# Nanobody swaps against an EthD domain-containing protein

Target, an EthD domain-containing protein from Actinomycetes: MVKLVILLKRAPGMSLEEFAAYHRDHHAVLIDSVPETARYIRKSAFSYVADDSAPYDGIVEIWFESDADRVAFFSSESYQNVIRPDEKNFVDPDSVALMVTTERITIGA

Starting nanobody, numbered sequentially along the chain: EVQLVESGGGLVQAGESLRLSCAASGSISSFSAAGWYRQPPGKQREGVAAIIKSGITTYAESVKGRFAISKANAKNTVYLQMNSLRPEDTAVYYCKVHYGGLAYWGQGTQVTVSS

A model of the two together, with the target as the first chain:
């Protein structure tokens, strides 16, 4: 099990409310709609920050069975042609920090 | 509230074609996305094809070149054209749409492909 963590800020000119609504109503829908999501993604979560005091605006967490599945998802035509182009509508591309991790559950396994 | 009714399933021989239809109670031009999923016997439901509001389509690798998703706004219907059918395409096929931030599912239609 591989966990991808992405930290990002909203596109210039958006409020936090506009950012959250765009992700919920548009971007998350695209992700849920493509066939590769059901094939490769085991779990996902998007965290919206509580206010402007946070150093980022959103946190993406995605669990894959293997690193090969992670690579396959992001190299897919669906990601490249559907999901990635939509990121420009709500994400500041210069803000993105991406980490491939392994998760150790310390409490509440 | 959106209601979806699938039709066009049935029993066919390998190599034949079927066209599935998904009639919607809402305007399909307002849907953020529409798609087809299938559940083969004894397996988990899997994504087959999707069409987003802009008209861009995506497909599972196992069906590329054989299946085509489309929509007809005037008929309020989403289609799945299935060509060169194989026994491994046997499944219950489900229509799914996204509207108003919610996902809606049809009840499914059986497709059985015999050798």
């Amino acid at each position: 099990m591989v966990k991808l963590v992405i930290l990002l800020k909203r596109a210039p000119g958006m409020s936090l409310e506009e950012f959250a609504a765009y992700h919920r109503d548009h971007h998350a829908v695209l992700i849920d709609s493509v066939p590769e999501t059901a094939r490769y993604i085991r779990k996902s979560a998007f965290s919206y920050v509580a206010d402007d005091s946070a150093p980022y605006d959103g946190i993406v967490e995605i669990w894959f069975e293997s690193d090969a599945d992670r690579v396959a998802f992001f190299s897919s035509e669906s990601y490249q042609n559907v999901i990635r182009p939509d990121e420009k509508n709500f994400v500041d591309p210069d803000s993105v920090a991406l980490m491939v991790t392994t998760e150790r559950i310390t409490i509440g396994a | 509230e959106v209601q979806l009714v699938e039709s066009g399933g049935g029993l066919v021989q390998a190599g034949e074609s079927l066209r599935l239809s998904c009639a919607a109670s809402g305007s399909i031009s307002s849907f953020s996305a529409a798609g087809w999923y299938r559940q083969p016997p004894g397996k988990q439901r899997e994504g087959v094809a999707a069409i987003i509001k802009s008209g861009i389509t995506t497909y599972a690798e196992s069906v590329k070149g054989r299946f085509a998703i489309s929509k007809a706004n005037a008929k309020n219907t989403v289609y799945l054209q299935m060509n060169s059918l194989r026994p491994e395409d046997t499944a219950v096929y489900y229509c799914k749409v996204h509207y108003g931030g919610l996902a809606y599912w049809g009840q499914g239609t059986q497709v059985t492909v015999s050798s």

All structures and effects here came from a prediction model, and real binding may differ.

## A33V

A33V, in the binder's CDR1, was predicted to weaken binding. The alanine had only grazed target V29 and S33, and with valine the model found no reliable binding mode. There may have been too little room for a larger side chain.

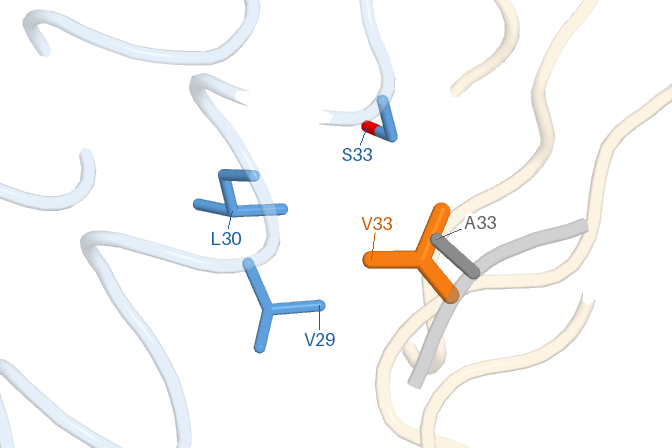
A33V near target V29, L30 and S33, with the old side chain gray, the new one orange and target residues blue. Throughout, dashed lines are the polar contacts of just the one model drawn; only those that persist from model to model count as bonds in the text.

## T58E

T58E, in CDR2, came out behind the starting design in the prediction. Threonine had rested against target S78, whereas the glutamate variant could not be placed with confidence. Its length could have been the problem, as could a negative charge near the target's acidic E36 and E77.

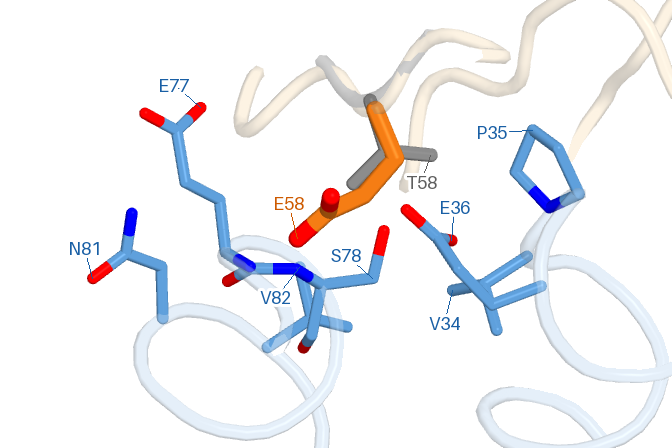
T58E laid onto the earlier pose, near target P35, E36, E77 and S78.

## T58Y

Predicted binding was also reduced by T58Y. The threonine's contact with target S78 gave way to an uncertain complex. Tyrosine is uncharged, so bulk looked like a difficulty in its own right.

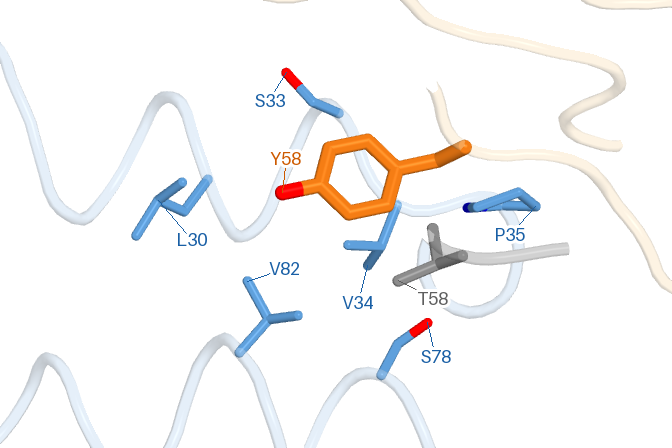
T58Y beside target V34, P35, S78 and V82.

## T58V

T58V scored above the starting design and became the best design so far. Where threonine had touched target S78, valine lay against target V34 and P35. This swap replaces a hydroxyl with a methyl at nearly constant size, which probably suited those nonpolar neighbors without crowding them.

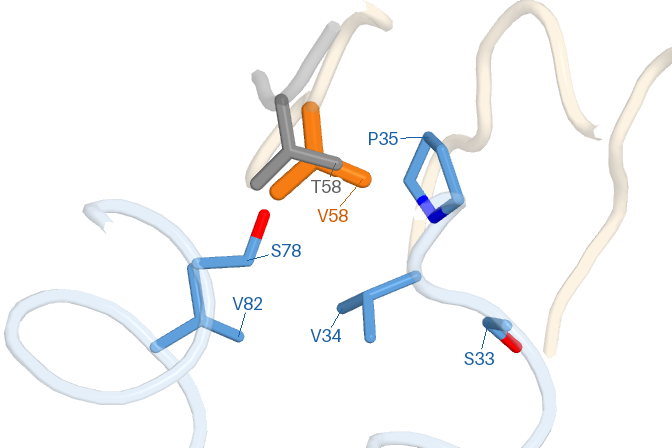
T58V beside target V34, P35 and S78.

## S32N

Adding S32N, in CDR1, left predicted binding essentially unchanged, and the swap was dropped. Serine and asparagine both leaned on target V29, whose hydrocarbon side chain offers an amide no hydrogen bond.

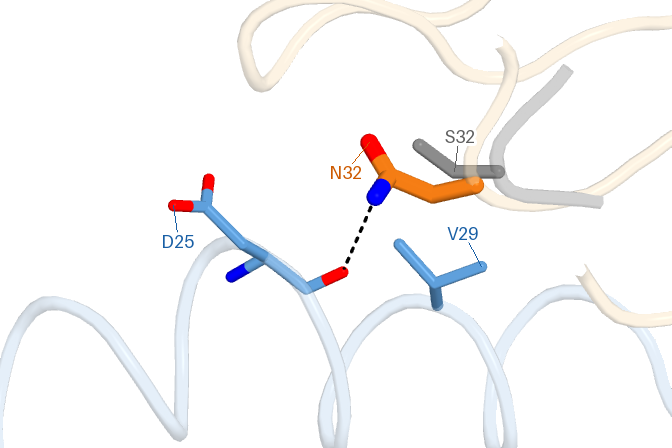
S32N near target D25 and V29.

## A50R

A50R, in CDR2, scored far below the T58V design. Alanine had sat against the target's helical S33, and arginine left no credible complex. A long, charged side chain likely could not fit where a methyl had been enough.

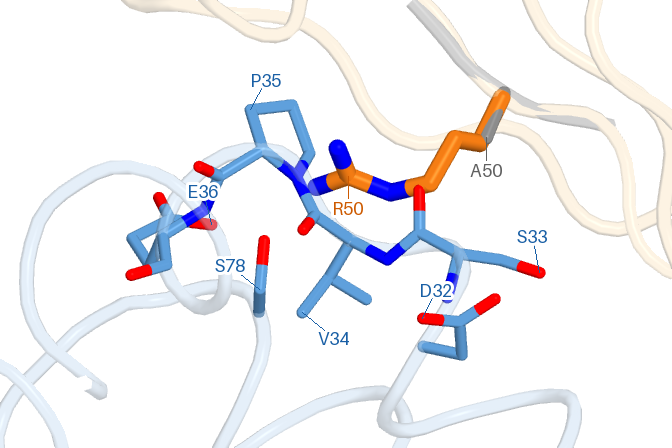
A50R laid onto the earlier pose, near target D32, S33, V34 and P35.

## A50D

A50D was likewise predicted to weaken binding greatly. The alanine's contact with target S33 was again replaced by an unreliable pose. Since both charges fared badly, the site seemed to be tight, poor at accommodating charge, or both.

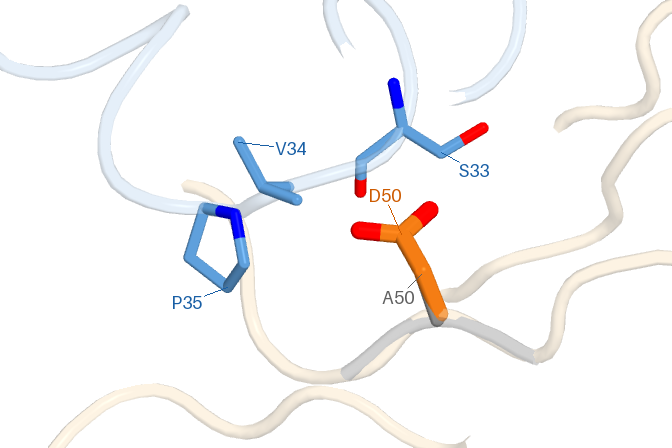
A50D laid onto the earlier pose, near target S33, V34 and P35.

## I52F

With I52F, in CDR2, predicted binding improved greatly, making I52F/T58V the best design so far. In the T58V design, isoleucine had touched target L30. Phenylalanine kept that contact and also reached target S33, V34 and V82. Its broad ring plausibly covered this largely hydrophobic patch more fully, shielding it from water.

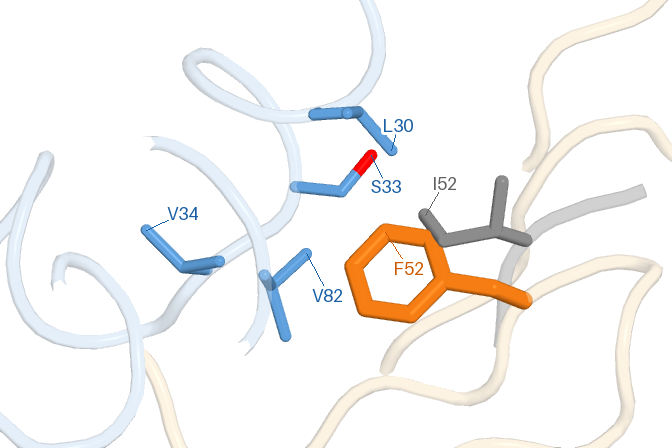
I52F against target L30, S33, V34 and V82.

## V58Q

V58Q came out behind I52F/T58V in the prediction. Valine had by now been contacting target V34, P35 and S78. Glutamine hydrogen-bonded to the side chain and backbone of S78 and touched target V82, but let go of V34 and P35, while binder A50 lost target S33. The new hydrogen bonds apparently did not repay the lost nonpolar packing.

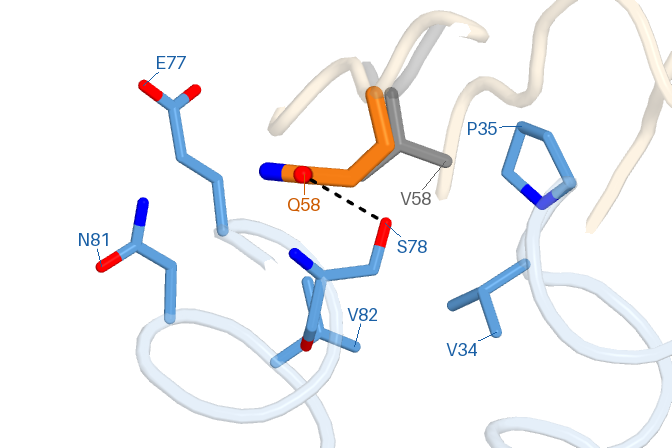
V58Q near target V34, P35, S78 and V82.

## V58L

V58L was predicted to weaken binding sharply. Leucine kept valine's contacts with target V34, P35 and S78 and added target V82. Elsewhere, binder K96 gained a hydrogen bond to the backbone of target D32, and binder A50 lost target S33. These contacts did not explain so large a drop, although the bigger side chain may have strained the fit.

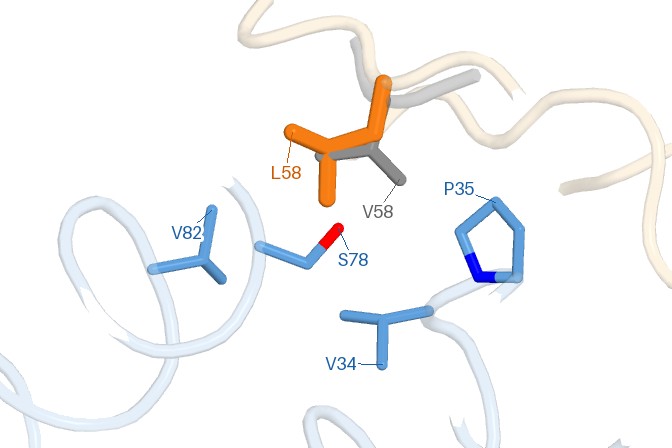
V58L among target V34, P35, S78 and V82.

## G101A

G101A, in CDR3, came out ahead in the prediction, so I52F/T58V/G101A became the best design so far. Glycine had made no consistent contact, whereas the alanine's methyl rested on target R24. Arginine has a hydrocarbon stretch that can support such packing, and replacing glycine may also have steadied the loop.

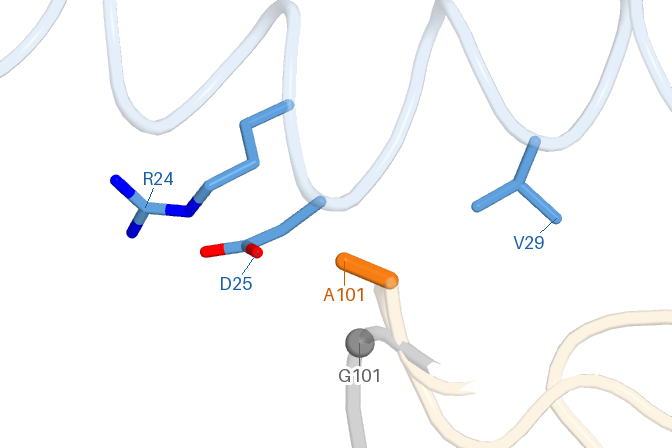
G101A near target R24, D25 and V29.

## A33Q

A33Q scored far below the best design so far. Alanine had just brushed target V29 and S33, and glutamine gave no trustworthy pose. Together with the earlier valine, this suggested that binder position 33 lacked space for larger residues, polar or not.

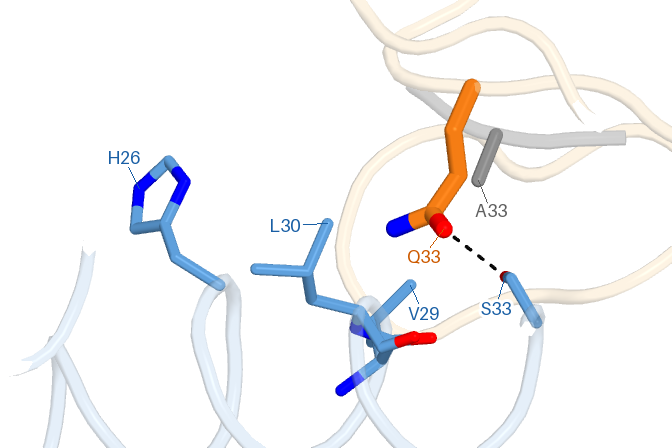
A33Q near target H26, V29, L30 and S33.

## L102R

Predicted binding was about the same with L102R, in CDR3, and leucine was retained. Neither residue touched the target consistently, so the new charge presumably had no partner. Binder A50 lost its contact with target S33, a sign that this loss alone need not be costly.

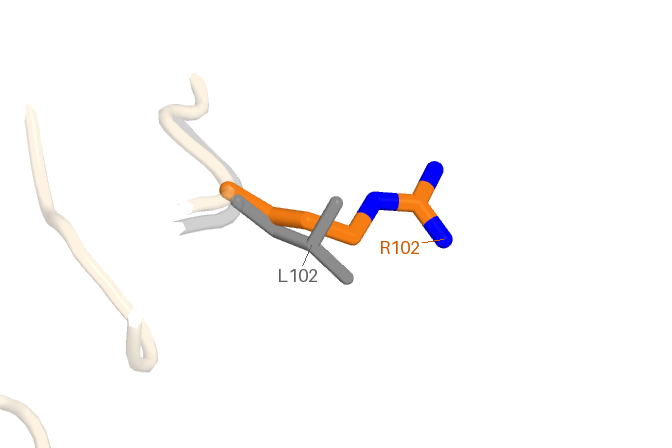
L102R, with no target residue close enough to draw.

## G100S

G100S, also in CDR3, made no clear difference to predicted binding and was not kept. Glycine had skimmed target D25 and V29. Serine formed a hydrogen bond to D25, while binder A50 lost target S33. A hydrogen bond often gains little when both partners must give up bonds to water, which may have applied here.

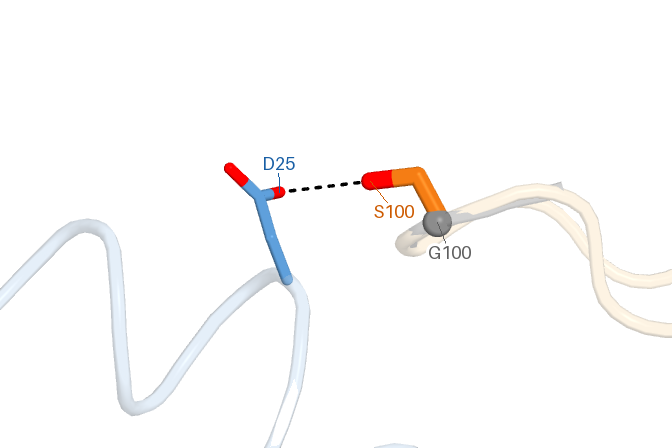
G100S beside target D25.

## Y99F

Y99F scored level with the best design so far, so tyrosine stayed. Neither ring at this CDR3 position made a lasting contact with the target, and removing the hydroxyl seemed to change little at the interface.

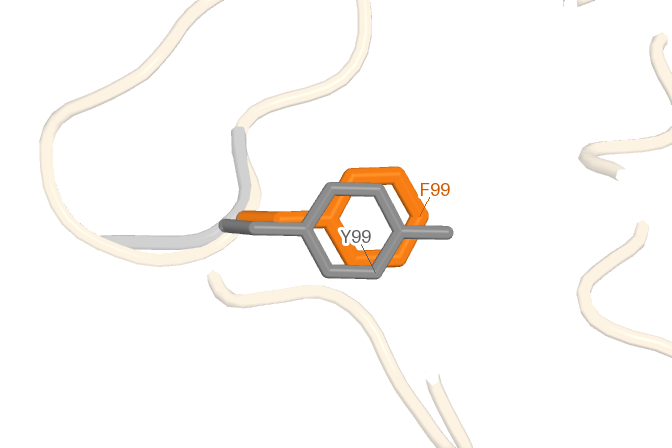
Y99F, with no target residue within drawing range.

## S29A

S29A, in CDR1, left predicted binding much as it was and was not carried forward. Serine and alanine both lacked a stable target contact, so the hydroxyl probably contributed little to recognition.

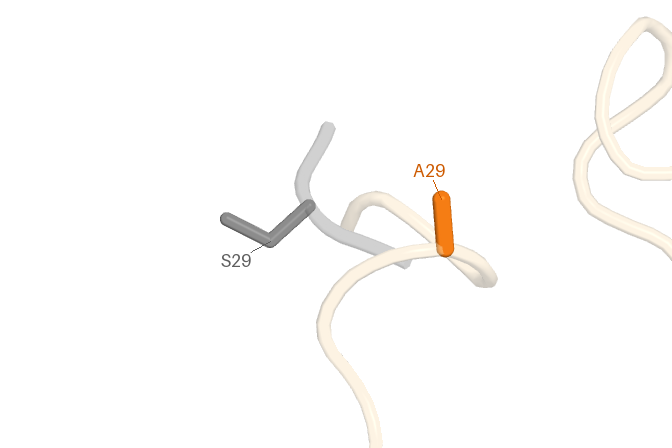
S29A, with the old binder laid onto the new pose and no target residue near enough to draw.

## V58I

V58I came out far behind in the prediction. Isoleucine kept valine's contacts with target V34 and P35 but lost target S78, and binder F52 no longer reached target V34. A single extra carbon may have disturbed how the two CDR2 residues shared this patch, consistent with the poor showing of every larger residue at position 58.

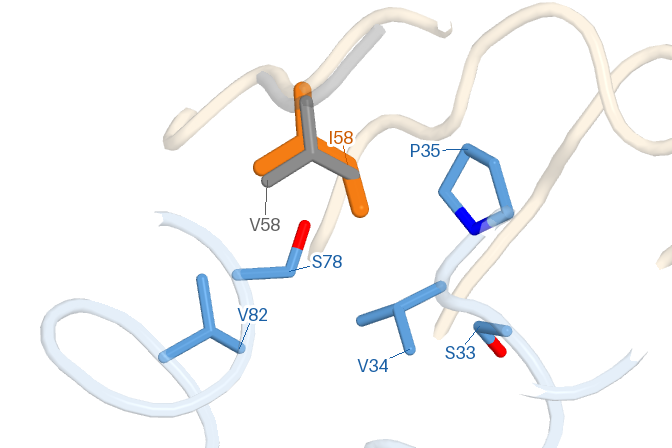
V58I near target V34, P35, S78 and V82.

## A101V

A101V reduced predicted binding, and alanine was retained. Valine still touched target R24, but binder A50 lost target S33 and binder V58 lost target V34. The branched side chain may have nudged the nanobody enough to loosen its CDR2 packing.

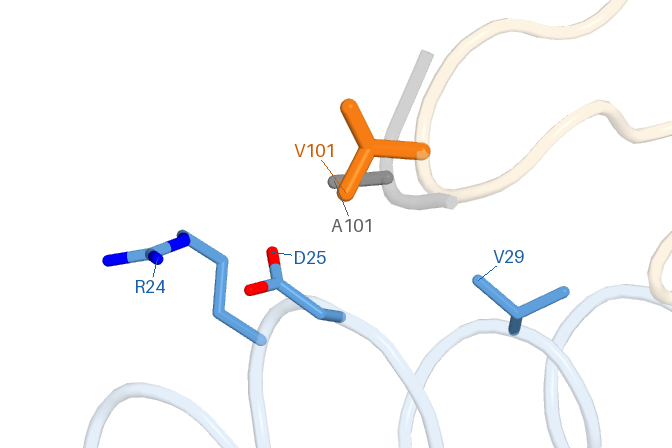
A101V near target R24, D25 and V29.

## What the predictions favored

The best design overall was I52F/T58V/G101A, which had a confidently modelled interface and was predicted to bind far better than the start.

Final sequence: EVQLVESGGGLVQAGESLRLSCAASGSISSFSAAGWYRQPPGKQREGVAAIFKSGITVYAESVKGRFAISKANAKNTVYLQMNSLRPEDTAVYYCKVHYGALAYWGQGTQVTVSS

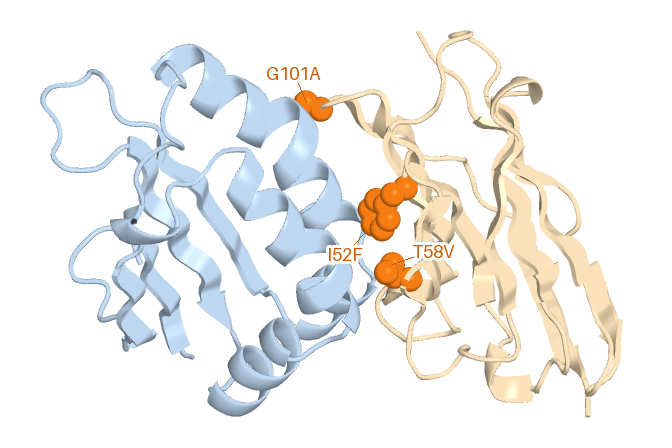
The final complex, with the target pale blue, the binder pale orange and the side chains changed from the start as orange spheres.

The predictions favored closely fitted nonpolar side chains. Binder position 52 did best with an aromatic ring spanning target L30, S33, V34 and V82. Position 58 preferred valine, small and hydrophobic, against target V34, P35 and S78. Alanine suited position 101 against target R24, position 50 against target S33, and position 33 near target V29 and S33.

The modelled interface also kept polar contacts from the start. Target D32 formed a salt bridge with binder K96, a hydrogen bond with binder H98 and a backbone hydrogen bond with binder Y37. H98 also lay against target V29, and binder K64 paired with target E77. These binder residues were never swapped, so their individual importance remained untested.

The swaps tried at binder positions 29, 32, 99, 100 and 102 changed little, and added hydrogen bonds did not by themselves improve predicted binding. The predictions argued for avoiding charge at position 50, anything larger than alanine at 33, 50 or 101, and anything larger than valine at 58.